# Side-chain changes in a minibinder designed against CmtR

The target was the bacterial HTH-type transcriptional regulator CmtR.

Target sequence: MAERTREQVDNRARHPRIAAPHVRSSDSTSDVPSEILARFLHALADPTRLRILEHLSRDGELHVSALVERLGQPQGRVSAHLSCLRTCGFVRVRQDGKFRYYALADHRIPALLALARELARPNAAAIASCIIATRHDPPEET

Starting binder sequence: NLKKEQKKLEEMIKNENKKLDEVGYENKKEKGGKSKELSKKQKEIHEKLDILEKELAIVMYLIDQ

Predicted starting complex, target first:
Amino acid sequence: MAERTREQVDNRARHPRIAAPHVRSSDSTSDVPSEILARFLHALADPTRLRILEHLSRDGELHVSALVERLGQPQGRVSAHLSCLRTCGFVRVRQDGKFRYYALADHRIPALLALARELARPNAAAIASCIIATRHDPPEET
Amino acid sequence: NLKKEQKKLEEMIKNENKKLDEVGYENKKEKGGKSKELSKKQKEIHEKLDILEKELAIVMYLIDQ
């Protein structure tokens, strides 16, 4: 038994210790752990995925081929991006025969993206040149 | 080799989508019990596509690292 994992859920400052080991109690003084939130937000850290969400926000439910046409990318890549967005809860899929239709999973997603754009706008030039903000390319071949 | 894996997965997805199109065409012409069999095959193709698309997403993420 690893004692250190039990101690990490102890929020002693303002919350009594949770008696049961189930970590998702309805008492949500800490809703989503930072690691989970970071993975959720990472789904947005790709220009193609942002464009997908924008198209779905603008046009509503779309078939995969309509997204392929709008994005100008191979269907396999678009479908892989959609799989990532679906897993993280940004889109939902409806299957109708051979067709799969995608839509935003939640009506609040356009507002989230709009706020992110507003916050980024004053620093757009600095963000464009920021190595930390840029998706990592291996600078060496290792 | 991640790039080779990416291309292989993209080709596999393309091939499954071709099978899906062919099943859809046959299902529209079909009647009776064969229509149920074709609908089951269609579902199986979608399930395989889900797996391949998740694998491709992982490979694309690793390439981006």

Every structure and binding outcome described here was predicted by computation, and none was measured.

## The end of helix 2

Round 1 combined A57G and D64N in the binder's second helix, where A57 rested against target A80 and D64 lay near the like charge of target D46. The variant ranked worse than the starting sequence, which remained the parent sequence. G57 only grazed A80, N64 made marginal contact with target H136, and binder I13 lost its packing against target G76. Glycine removes a methyl group and tends to loosen helices, which may have outweighed any relief of charge repulsion, although the two changes were not separated.

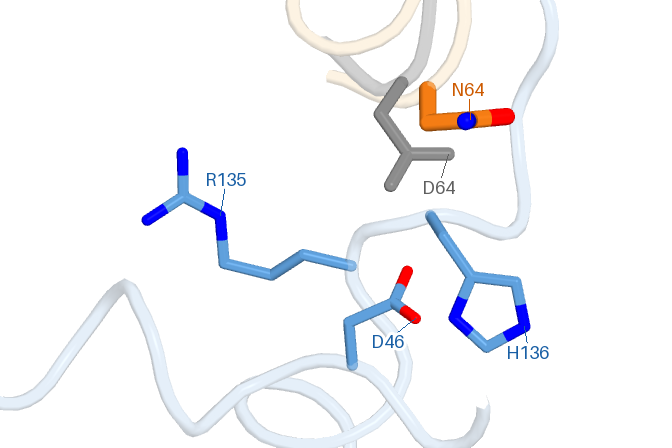
Binder change D64N near target D46, R135 and H136, with the old side chain in gray, the new one in orange and target residues in blue. Only one of the repeated predictions is pictured each time, with dashes for its possible hydrogen bonds; some don't hold up in repeat predictions, and the text doesn't count them.

## Around target K98 and R86

In round 2, L20E replaced a helix 1 leucine that lay against target K98, a loop residue. Predicted binding was reduced, and the change was dropped. The variant could not be placed reliably on the target. Although glutamate could in principle pair with lysine, this position probably needed a nonpolar surface against the hydrocarbon part of the K98 side chain.

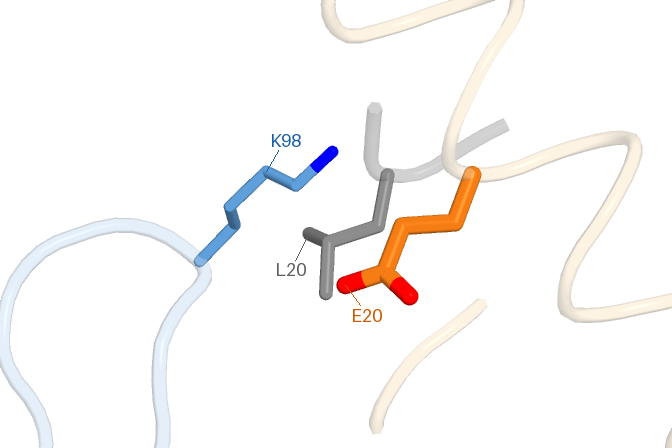
Binder change L20E beside target K98.

Round 3 introduced K54P in helix 2, removing a lysine that sat close to another positive residue, target R86. This variant ranked worse than the parent sequence and yielded no dependable binding geometry. Proline lacks the backbone amide hydrogen that a helix uses for hydrogen bonding, so distortion of helix 2 plausibly cost more than removing the repulsion could repay.

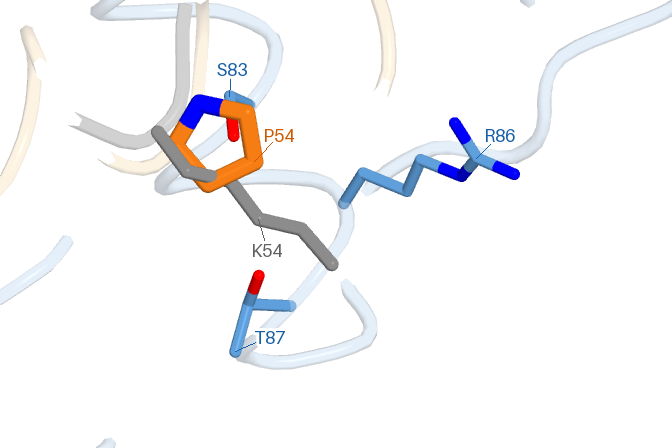
Binder change K54P with target S83, R86 and T87.

The change in round 4 was G24A, at a helix 1 glycine with no consistent target contact. It was predicted to be advantageous and entered the parent sequence. The new methyl group packed against target K98, which binder L20, D21 and H46 already engaged. Alanine may have helped both by extending this small nonpolar surface and by favoring the helical conformation.

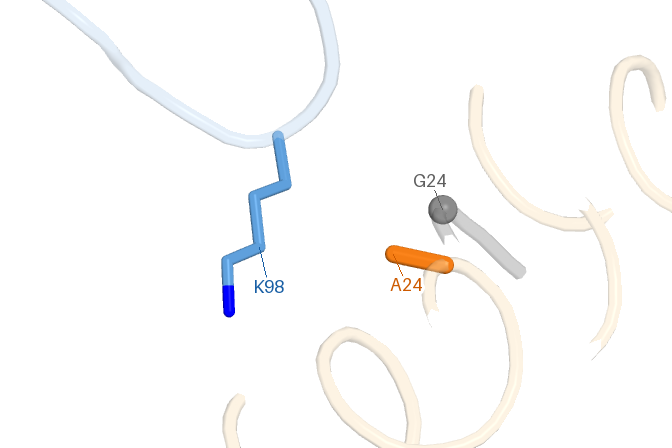
Binder change G24A next to target K98.

## The periphery and the salt bridges of helix 1

Round 5 paired L38Y with K41M, at two helix 2 positions that had no persistent contact with CmtR. The pair ranked better, and both changes were carried forward. Neither Y38 nor M41 engaged the target steadily, so the contacts did not explain the gain, and it could not be assigned to either residue.

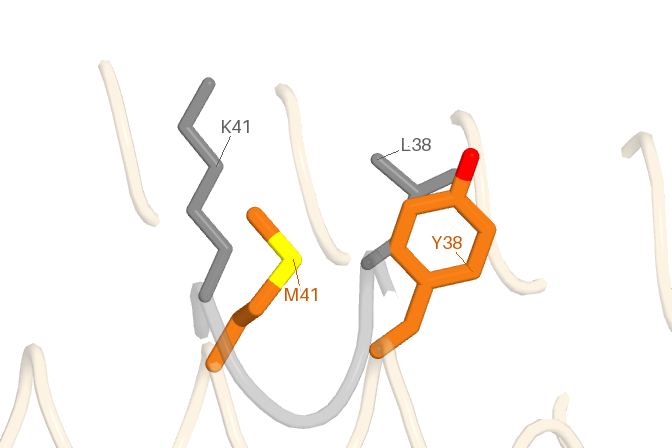
Binder changes L38Y and K41M, with no target residue near enough to be drawn.

Round 6 made two changes in helix 1, E10Y and D21E. In the parent sequence, E10 packed against target R77 and formed a salt bridge with it, while D21 formed a salt bridge with target K98. Predicted binding was greatly reduced, and neither change was kept. No well-defined complex emerged. Tyrosine could not supply the charge that paired with R77, and the longer glutamate may have fitted poorly beside K98; either effect, or both, could have been responsible.

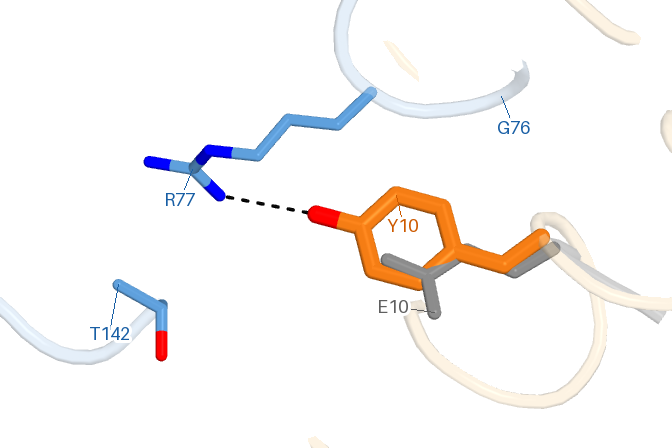
Binder change E10Y with target G76, R77 and T142.

In round 7, K3Y altered a residue near the binder's N terminus that made no regular contact with the target. The change was predicted to be tolerated, with an essentially unchanged ranking, and the parent sequence retained K3. The tyrosine merely brushed target P138, presumably too lightly to matter.

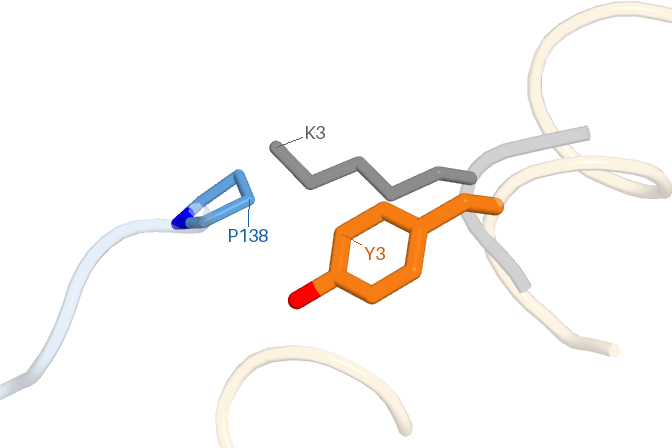
Binder change K3Y near target P138.

## The binding face of helix 2

Round 8 brought together Q42M and Y61E. Binder Q42 had only glancing contact with target G97 and K98, and binder Y61 leaned on target H42. Predicted binding improved, and this variant became the parent sequence. M42 packed against both G97 and K98, while E61 preserved the packing on H42, added a hydrogen bond to it and formed a salt bridge with target R49. A flexible nonpolar side chain seemed to suit the loop, and a carboxylate the histidine and arginine pair, but their separate contributions were not resolved.

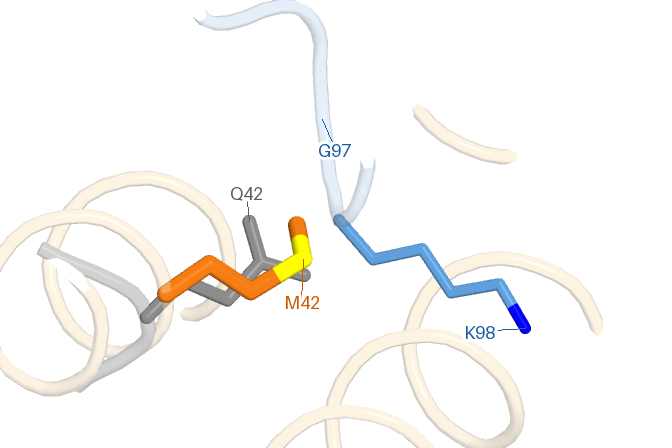
Binder change Q42M beside target G97 and K98.

The changes in round 9 were H46T and L49E. Binder H46 lay against target Q95, K98 and R100 and hydrogen-bonded to the backbone of target G97 and K98, whereas L49 only just reached R100. The variant ranked worse and was set aside. E49 gained a salt bridge with R100, but T46 kept only a faint contact with Q95. Threonine was probably too short to replace the histidine's packing and hydrogen bonds, and the added charge pair apparently did not compensate.

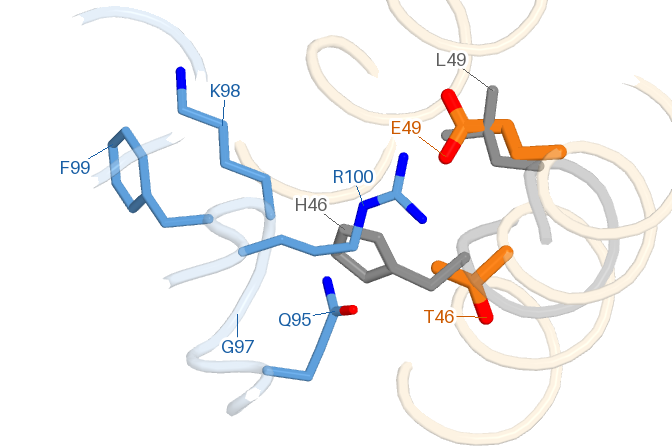
Binder changes H46T and L49E with target Q95, G97, K98, F99 and R100.

Round 10 reversed two binder charges through E53R and E61R. E53 had packed against target S79 and paired with target R100, and E61 had engaged target H42 and R49. The combination was predicted to be severely damaging, and the binder no longer adopted a reliable position on CmtR. Each change put a positive side chain where a target arginine had met a negative one, making repulsion a likely cause.

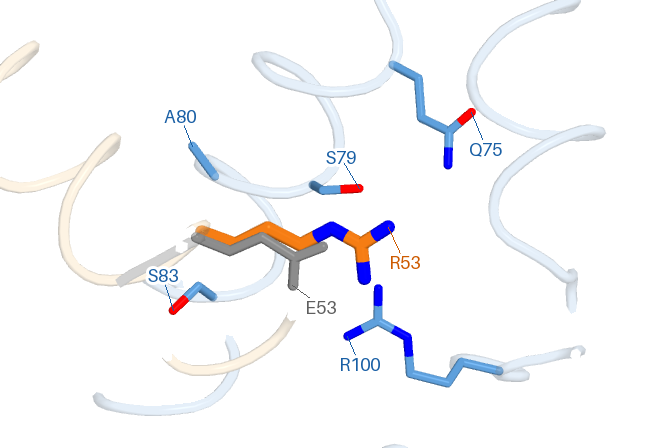
Binder change E53R, with the variant overlaid on the parent sequence's pose, among target Q75, S79, A80, S83 and R100.

Round 11 made the single change E53K, at the same glutamate that contacted target S79 and R100. It ranked far worse than the parent sequence, which therefore kept E53. Again, no trustworthy bound arrangement was found. Because binder E61 was untouched, a positive residue at position 53 was enough to cause a large predicted loss, probably by turning attraction to R100 into repulsion.

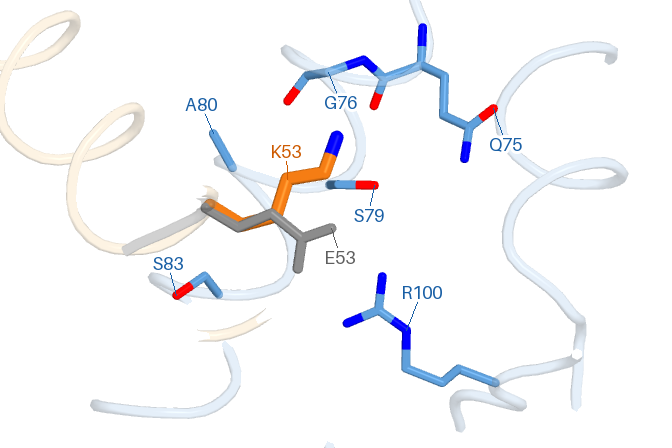
Binder change E53K, with the variant overlaid on the parent sequence's pose, among target Q75, G76, S79, A80, S83 and R100.

## Positions facing target S83 and the K98 loop

In round 12, A24I was combined with K54Y. Binder A24 sat against target K98, and K54 made only light contact with target S83 in this parent sequence. Predicted binding fell sharply, so both changes were discarded. I24 still packed against K98 and Y54 reached target T87, but binder M42 lost its packing on target G97 and K98. The bulkier, branched isoleucine may have crowded the loop away from M42, although a shift caused by the tyrosine could not be excluded.

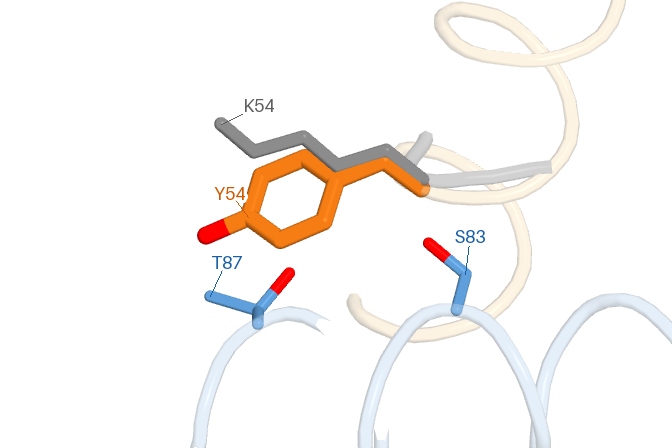
Binder change K54Y with target S83 and T87.

Round 13 tested K54Q with I63T, replacing the lysine that skimmed target S83 and a helix 2 isoleucine with no stable target contact. The pair was predicted to be damaging and was not retained. Q54 touched S83 just as lightly, and T63 likewise found no steady partner, yet the salt bridge between binder E10 and target R77 disappeared. That loss may have contributed, but the local contacts did not show how it arose.

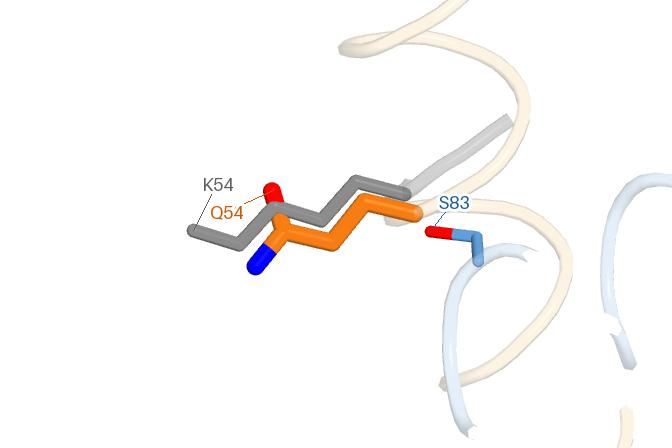
Binder change K54Q beside target S83.

Round 14 exchanged two leucines through L20V and L49F. The first packed against target K98, and the second had marginal contact with target R100. The variant ranked far worse, leaving the parent sequence as it was. V20 still packed against K98 and F49 still only grazed R100, so the contacts did not account for so large a loss. Valine's lower helix propensity and phenylalanine's bulk were both possible causes.

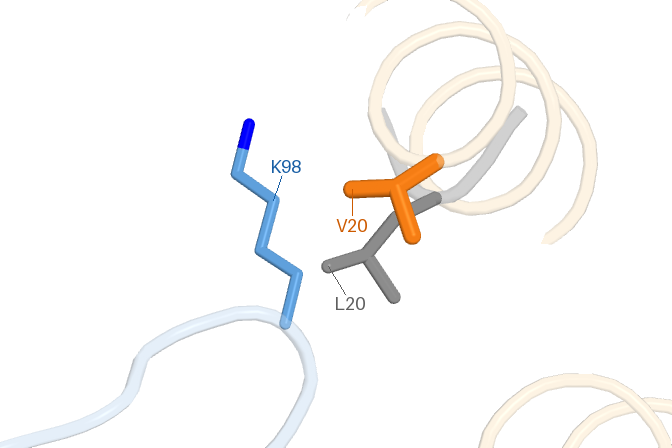
Binder change L20V next to target K98.

## Acidic residues across the interface

Round 15 combined D21S and E53G. Binder D21 formed a salt bridge with target K98, while E53 formed one with target R100 and also rested on target S79. Predicted binding was strongly reduced, and the changes were not adopted. The complex could not be modelled with confidence. Removing charge pairs from both helices was a likely cause, and glycine may also have destabilized helix 2.

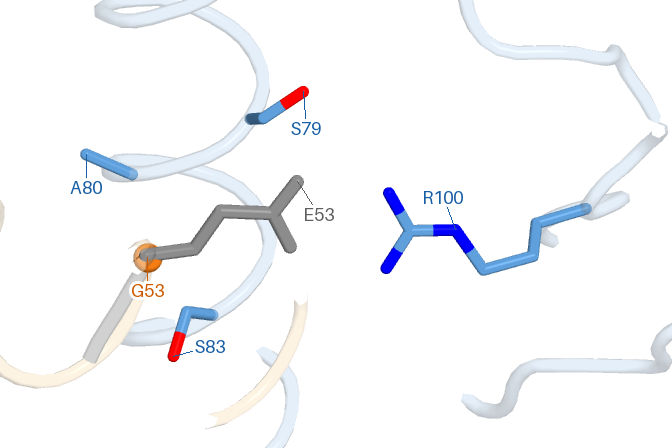
Binder change E53G, with the variant overlaid on the parent sequence's pose, among target S79, A80, S83 and R100.

In round 16, E10W and E61Q replaced the glutamate paired with target R77 and the glutamate that engaged target H42 and R49. The result ranked far worse than the parent sequence. W10 packed against target P74 and Q61 kept a hydrogen bond to H42, but both salt bridges were gone, as was the packing on H42. This suggested that charge mattered at one or both positions in a way that aromatic packing and a neutral hydrogen bond could not replace.

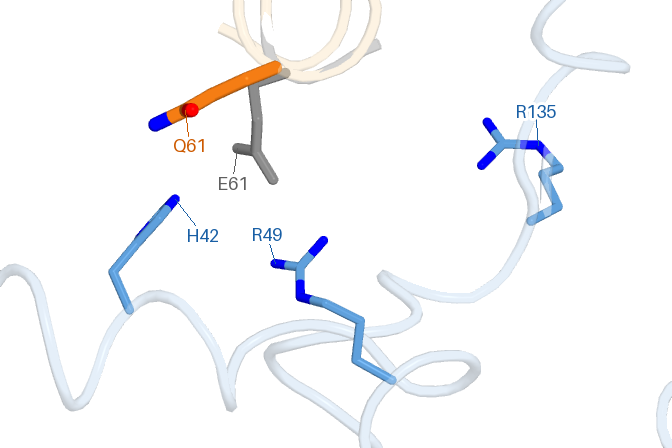
Binder change E61Q with target H42, R49 and R135.

## The interface as a whole

The best design was the parent sequence established in round 8, carrying G24A, L38Y, K41M, Q42M and Y61E. It ranked far better than the starting sequence, and its interface was predicted with confidence.

Final binder sequence: NLKKEQKKLEEMIKNENKKLDEVAYENKKEKGGKSKEYSKMMKEIHEKLDILEKELAIVMELIDQ

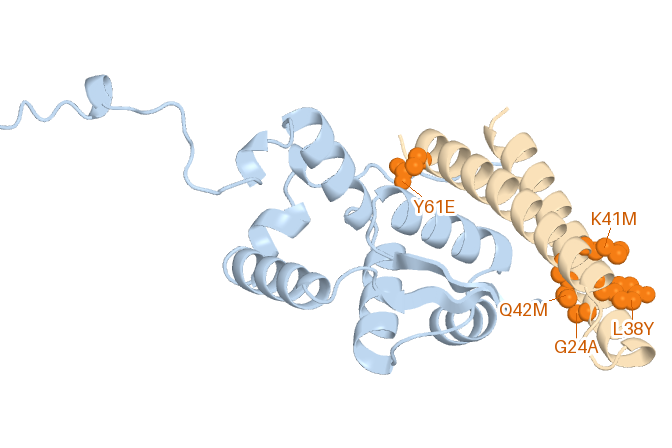
The whole final complex, with CmtR in pale blue, the binder in pale orange and the side chains that differ from the start as orange spheres.

The predictions favored a binder that met the basic residues of CmtR with acidic side chains. Binder E10 paired with target R77, D21 with K98, D50 with R86 and R100, E53 with R100, and E61 with R49 and neighboring H42. The evidence was most direct for E53, since positions 10, 21 and 61 were changed only in combinations and D50 was never varied.

Around the target's G97 and K98 loop, the favored binder residues were leucine at 20, a small alanine at 24, methionine at 42 and, at 46, a histidine able both to pack and to hydrogen-bond to the loop backbone. Binder L56, A57 and M60 supplied a nonpolar surface around target A80. Binder Y38 and M41 were favored as a pair without any steady target contact.

The predictions argued against a positive charge at binder position 53, glutamate at 20 and proline at 54. Combinations that removed the acidic partners, put glycine into helix 2, shortened residue 46, enlarged residues 24 and 54, or placed valine at 20 with phenylalanine at 49 were also disfavored. In the variants that gained a contact while giving up established ones, predicted binding was reduced.